The binder covers a stretch of β-strands and adjoining loops on a DUF6265 domain-containing protein from Flavobacteriaceae, where aromatic and aliphatic side chains lie among glutamate-rich loops.

Target sequence: MKFYLAFLCLICTLSITSQNTLKLNNSKSPKATLTDVSWISGYWTGEALGGFVEEIWSDPYGKSMMGSFKLVTEGGEISFYELCAISEENNTLILRIKHFSKDLKGWEEKNETTDFKLVKIEKHKAYFDGLTFDLIDENNLDMYVVFKENGKEEQEMKFSYVLKK

Starting design, a 75-residue minibinder: RRELLEEILEEIKEYGRYRGKEVDARLEEKDGNLYIYVDVDGRELVFVYTKEEAKNISPMDLIFVMVLARAFVRQ

Here is the predicted structure of the unmutated complex.
Amino acid sequence: MKFYLAFLCLICTLSITSQNTLKLNNSKSPKATLTDVSWISGYWTGEALGGFVEEIWSDPYGKSMMGSFKLVTEGGEISFYELCAISEENNTLILRIKHFSKDLKGWEEKNETTDFKLVKIEKHKAYFDGLTFDLIDENNLDMYVVFKENGKEEQEMKFSYVLKK
Amino acid sequence: RRELLEEILEEIKEYGRYRGKEVDARLEEKDGNLYIYVDVDGRELVFVYTKEEAKNISPMDLIFVMVLARAFVRQ
Repeated sequence: MKFYLAFLCLICTLSITSQNTLKLNNSKSPKATLTDVSWISGYWTGEALGGFVEEIWSDPYGKSMMGSFKLVTEGGEISFYELCAISEENNTLILRIKHFSKDLKGWEEKNETTDFKLVKIEKHKAYFDGLTFDLIDENNLDMYVVFKENGKEEQEMKFSYVLKK
Repeated sequence: RRELLEEILEEIKEYGRYRGKEVDARLEEKDGNLYIYVDVDGRELVFVYTKEEAKNISPMDLIFVMVLARAFVRQ
């Protein structure tokens, strides 16, 4: 007697129980403005990736929030930079990033960006496709970013930021 | 993106020198697959990108390699 345990297929869909990111898939981004995410603004610092990280976000202006990131190794060397923008487009939000070596030579091609379309906004939590900002309290911001490990499993990196004064 | 990956491997070797460890980090292409070897004092970490995956290495993949390799050096 062969039992086809359809239940096993359902169990496989629950392999990631502490997931903090969402995917947009084929859905449209919800309507939003930068006032919905203005709480991301600030000078954020933390320890991550085997070093020291800074992420700075401007207040909304010109339908844009400009951001920057850098990683400083334990040895005091710059590992890489990011230049970022959260933009209002088509009545929604999109986060765009370019990555740079320490000499500002870019990783993306001239006309290429790494893009994260808006998926969902909750009070003080913004889900972009594979990237989440979560304001824990006025001084603590968590950020989650997905990456792919060998063999196709997606995993999340967490950045625990503290507001710098 | 192969050039950027080689830059990251040089950074990993420099990080090893900072940590007082002997690090060898190199790329090999074999049958269209890309292999990244990181050896730290005789311990080895290997990343494998299949032929299809190697065509689409993203900036996030570069960060992934850098993050895991640096953690491996630190151990």

The binder's third helix rests on the target's Leu49, Phe80, Trp107 and Phe147. Its first helix makes polar contacts with target Glu74, Ser79 and Ser101, and its third strand meets target Asn150. All structures and binding effects here are computed predictions, not experimental measurements.

The first mutant is Leu4Phe/Glu53Ala. In the binder's first helix, Leu4 lies against target Trp107, while Glu53, in the second helix, has no lasting target contact. The pair is likely neutral for binding relative to the starting design, which is retained. Phe4 extends to target Lys105 and Gly106, and Ala53 grazes target Asn150, with no evident benefit.

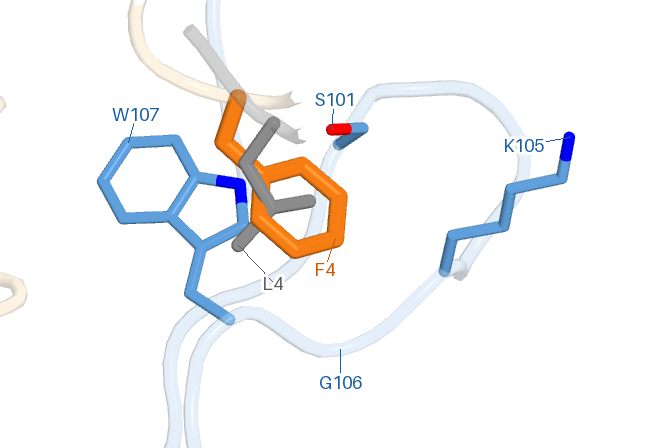
Leu4Phe beside target Lys105, Gly106 and Trp107, with the old side chain gray, the new one orange and target residues blue. Only one of the repeated predictions is pictured each time, with dashes for its possible hydrogen bonds; the discussion ignores those that don't recur across predictions.

Phe47Met/Glu53Met changes the same glutamate and a third-strand phenylalanine that brushes target Asn150. The prediction: essentially no change in binding, so neither substitution is kept. Met53 settles against Asn150 and Met47 skims target Glu149, polar partners that probably offer methionine little.

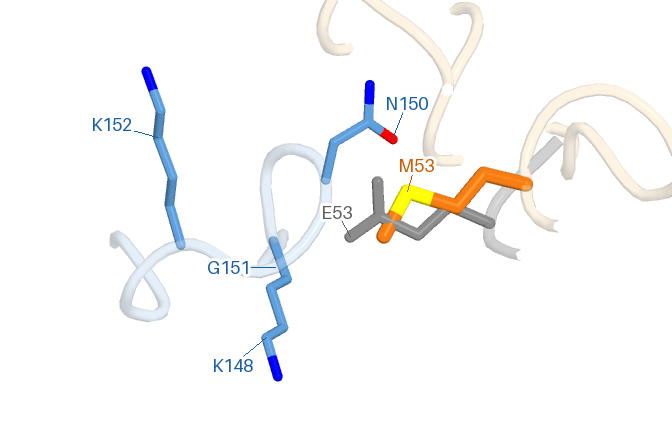
Glu53Met near target Lys148, Asn150 and Lys152.

Ile8Phe/Arg74Thr replaces a first-helix isoleucine with no steady partner and a third-helix arginine that just reaches target Gly50 and Glu74. Computed binding stays about level, and the starting design stands. Phe8 meets target Trp107 while Thr74 loses touch; either both effects are small or they cancel.

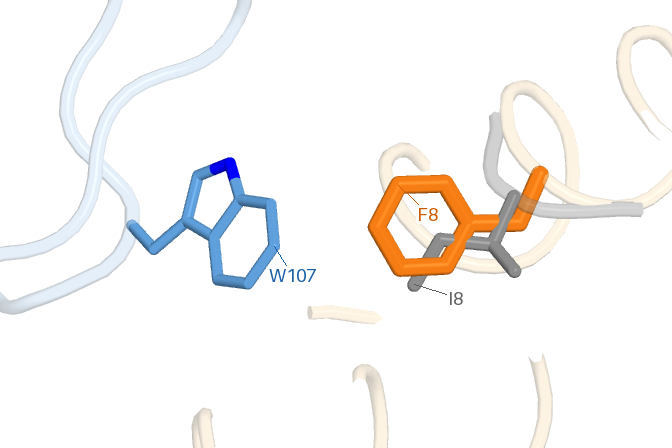
Ile8Phe with target Trp107.

Phe47Leu/Leu62Met alters the phenylalanine near target Asn150 and a third-helix leucine resting on target Trp107. The mutant is likely neutral for binding and is set aside. Leu47 makes no steady contact, and Met62 still meets Trp107, suggesting that either hydrophobic side chain can cover the ring.

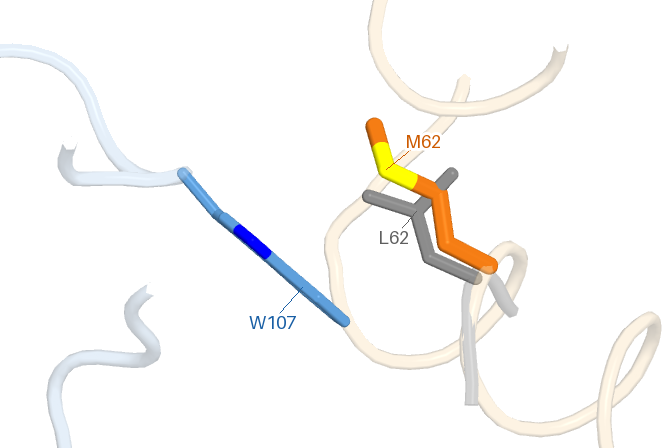
Leu62Met with target Trp107.

In Leu4Pro/Val48Thr, the old leucine touches target Trp107, and the third-strand valine hydrogen-bonds through its backbone to target Asn150. The prediction: a better binder, which becomes the best design so far. Both contacts persist, while binder Met60 gains target Thr114 and binder Ile63 gains target Phe147. Proline is often tolerated in a helix's first turn and threonine suits strands, so a subtle reseating is plausible, but neither substitution can be credited alone.

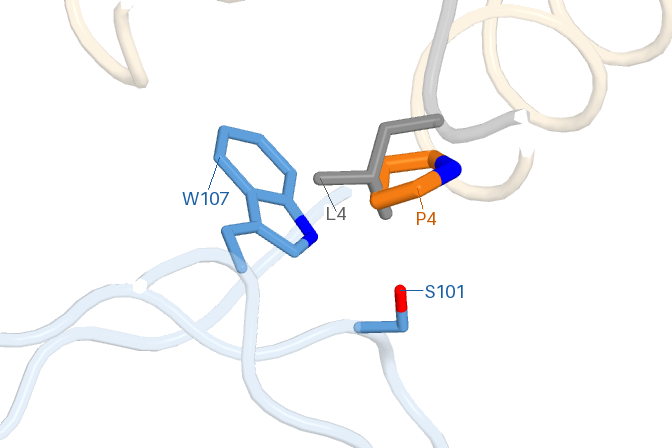
Leu4Pro near target Ser101 and Trp107.

Thr48His/Asp61Met replaces that new threonine, bonded to target Asn150, and a third-helix aspartate that grazes target Lys148. The expected change in binding is negligible, and the pair is dropped. His48 loses the hydrogen bond and Met61 only brushes Asn150, so the bond may be dispensable.

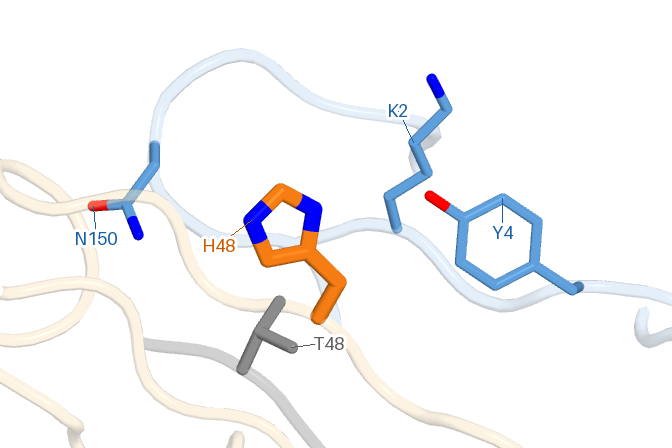
Thr48His with target Lys2, Tyr4 and Asn150.

Pro59Tyr acts early in the third helix, where proline nestles against target His99, Trp107 and Glu108. It is likely detrimental to binding relative to the best design so far, so proline stays. Tyrosine keeps those neighbors and hydrogen-bonds to the Trp107 backbone, but the binder moves and its Met60 leaves target Thr114 and Phe147. The ring is probably too bulky for this spot.

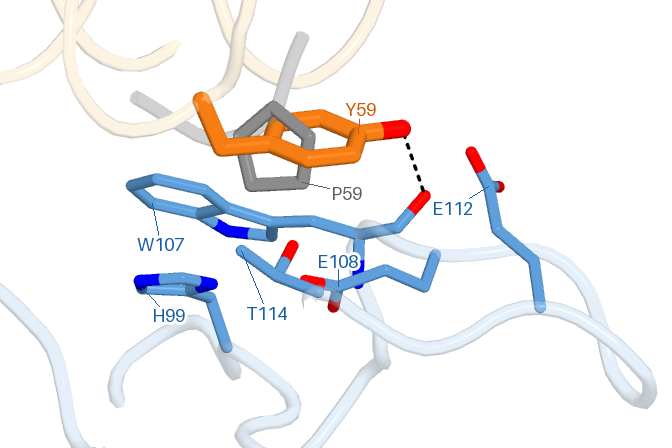
Pro59Tyr among target His99, Trp107, Glu108 and Thr114.

Phe64Thr/Arg70Leu also lies in the third helix. Phe64 spreads across target Phe147, Lys148, Glu149, Gln155 and Met157, and Arg70 leans on target Thr73. The modelled result: a better binder, and both substitutions are carried forward. Thr64 retains Phe147 and Glu149, while Leu70 just reaches target Leu49. The binder resettles, bringing its Phe47 onto Glu149 and its Leu68 onto Phe147. Smaller side chains may allow a better overall fit, though their effects cannot be separated.

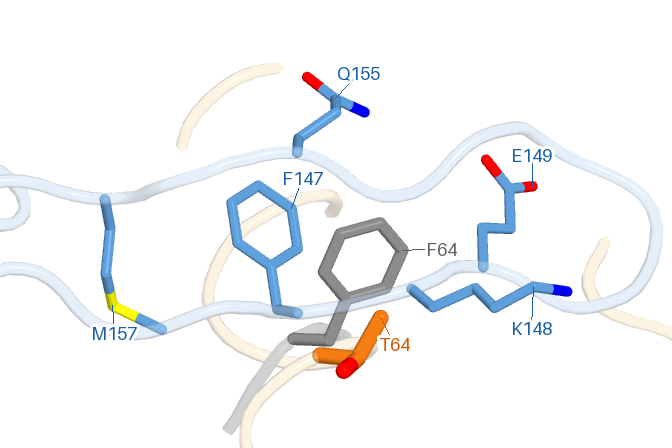
Phe64Thr beside target Phe147, Glu149 and Met157.

Pro4Trp/Tyr49Asn replaces the proline on target Trp107 and a third-strand tyrosine on target Asn150. Predicted binding decreases, and the mutant is discarded. Trp4 adds target Lys105 and Gly106, while the binder's third strand now contacts the target's N-terminal Met1, Tyr4 and Leu5. Binder Phe47, Thr64 and Leu68 all lose target Glu149. Since Phe4 made the same additions harmlessly, losing the tyrosine is the likelier cause, although this is unproven.

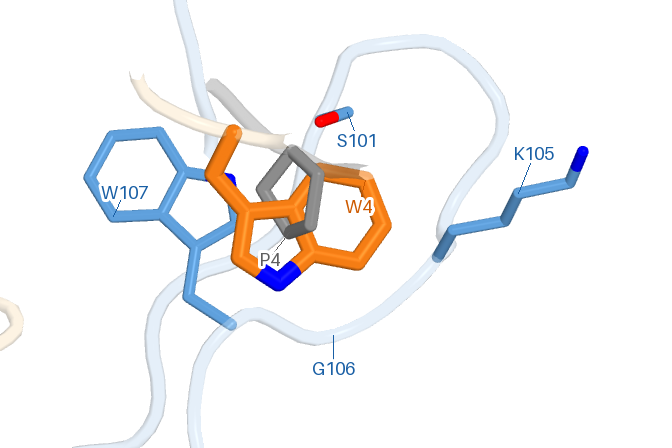
Pro4Trp near target Lys105, Gly106 and Trp107.

Leu45Lys/Val67Tyr changes a third-strand leucine without a steady partner and a third-helix valine touching target Leu49, Phe147 and Met157. The pair is likely beneficial for binding and gives the new best design so far. Lys45 forms a salt bridge with target Glu149, despite the like charge of target Lys152 nearby, and Tyr67 keeps the valine's partners. Charge pairing, fuller coverage of the hydrophobic patch, or both could explain the gain.

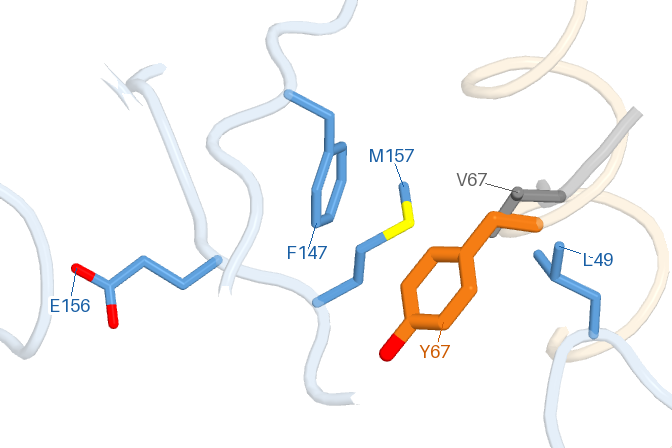
Val67Tyr with target Leu49, Phe147 and Met157.

Glu7Ser/Glu14Ala removes acidic side chains from the first helix: Glu7 hydrogen-bonds to target Ser101, and Glu14 skims target Gly75 and Glu77. The prediction: a worse binder, so both glutamates remain. Neither replacement holds a target contact, and serine is probably too short to reach Ser101.

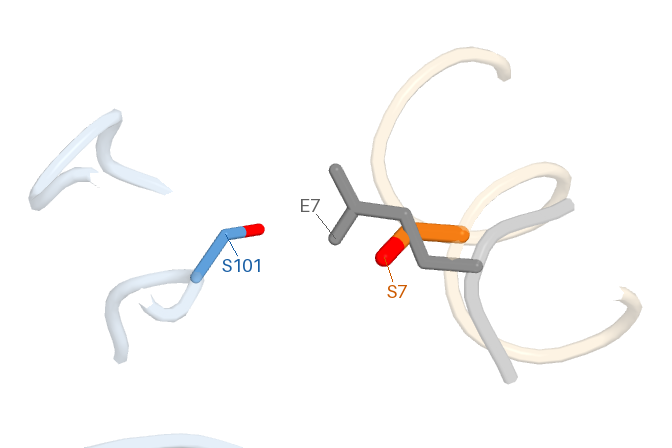
Glu7Ser with target Ser101.

Glu3Asp shortens a first-helix residue in faint contact with target Lys105. Computed binding hardly changes, and the substitution is not adopted. Aspartate loses the contact, which evidently contributes little.

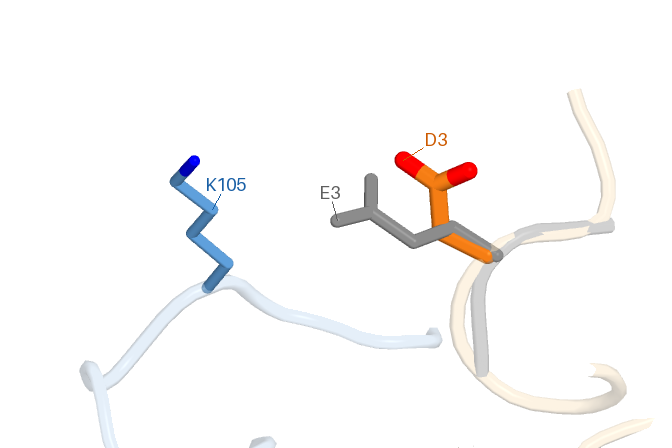
Glu3Asp with target Lys105.

Glu14Asp/Leu68Val trims the glutamate near target Gly75 and Glu77 and a third-helix leucine on target Phe147 and Glu149. This is likely neutral for binding, leaving the best design so far unchanged. Val68 keeps Phe147, and binder Thr64 picks up Glu149, perhaps compensating. Asp14 loses touch without apparent cost, which points to Glu7 as the more important loss in Glu7Ser/Glu14Ala.

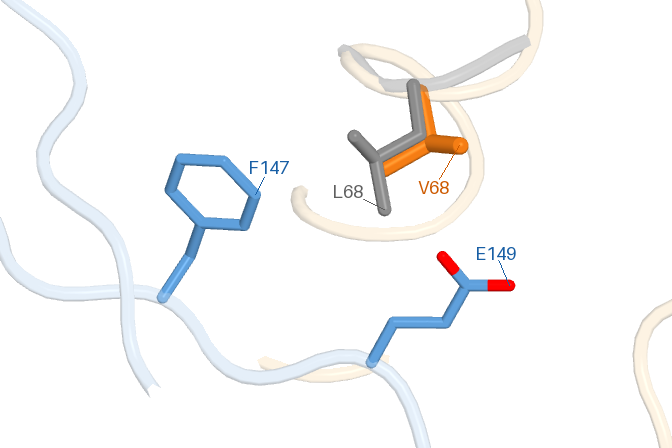
Leu68Val beside target Phe147 and Glu149.

Tyr49Asn/Pro59Tyr replaces the tyrosine on target Asn150 and the proline against target His99, Trp107 and Glu108. The modelled result: a far worse binder, which is rejected. Asn49 scarcely reaches Asn150, Tyr59 again bonds to the Trp107 backbone, and binder Lys45 and Phe47 both lose target Glu149. Disturbing separate parts of the interface together may compound the damage.

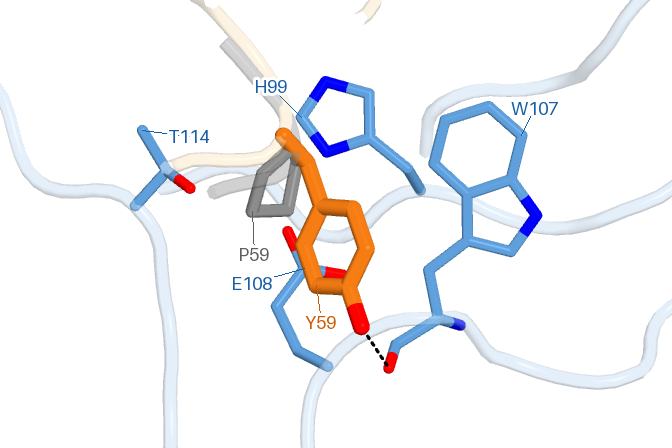
Pro59Tyr with target His99, Trp107, Glu108 and Thr114.

Leu62Val/Tyr67Leu changes the third-helix leucine on target Trp107 and the tyrosine on target Leu49, Phe147 and Met157. Expected binding decreases, so neither is kept. Val62 still touches Trp107, but Leu67 loses Phe147, and binder Ile63 loses Met157. As valine at position 67 also belongs to a design predicted to be weaker, a large ring may fill this patch best, though no mutant isolates it.

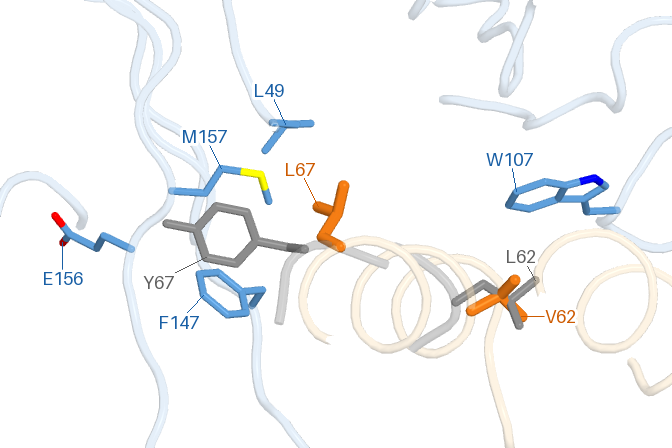
Leu62Val and Tyr67Leu with target Leu49, Trp107, Phe147 and Met157.

Tyr18Arg replaces a first-helix tyrosine lying against target Glu74 and Gly75. It is likely beneficial for binding and is kept. Arg18 stays against Glu74, and binder Met66 gains target Leu49, while binder Met60 and Ile63 give up target Thr114 and His99, respectively. A positive charge plausibly suits this acidic loop, although Arg18 forms no modelled salt bridge.

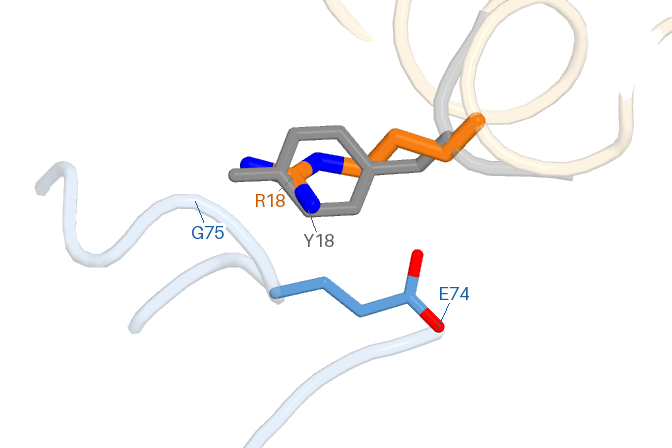
Tyr18Arg beside target Glu74 and Gly75.

The best design overall carries Leu4Pro/Tyr18Arg/Leu45Lys/Val48Thr/Phe64Thr/Val67Tyr/Arg70Leu. It is predicted to bind far better than the starting design, with a confidently modelled interface.

Final sequence: RREPLEEILEEIKEYGRRRGKEVDARLEEKDGNLYIYVDVDGREKVFTYTKEEAKNISPMDLITVMYLALAFVRQ

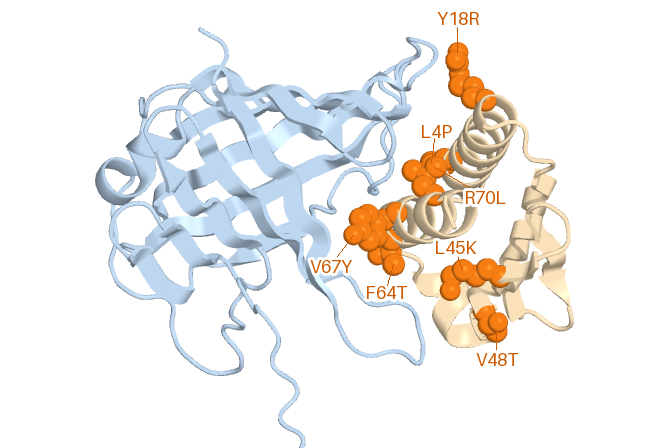
The final complex, with the target pale blue, the binder pale orange and side chains that differ from the start as orange spheres.

Against this target, the predictions favor a largely hydrophobic third helix, with binder Leu62, Ile63, Met66, Tyr67 and Leu68 covering target Leu49, Phe80, Trp107, Phe147 and Met157. Binder position 59 does better with compact proline than with tyrosine. Evidence from paired substitutions supports an aromatic ring at 67, smaller side chains at 64 and 70, and Pro4 together with Thr48.

Around that core, they favor positive charges facing the acidic loops: binder Arg18 and Arg19 by target Glu74, and binder Lys45 by target Glu149. They also favor keeping binder Glu7, long enough to hydrogen-bond to target Ser101, and binder Tyr49 against target Asn150. The changes to avoid are bulk at position 59 and, probably, shorter side chains at 7, 49 and 67. Extra hydrophobic contact at the rim, from positions 4, 8 or 53, brings no predicted gain in the pairs tried.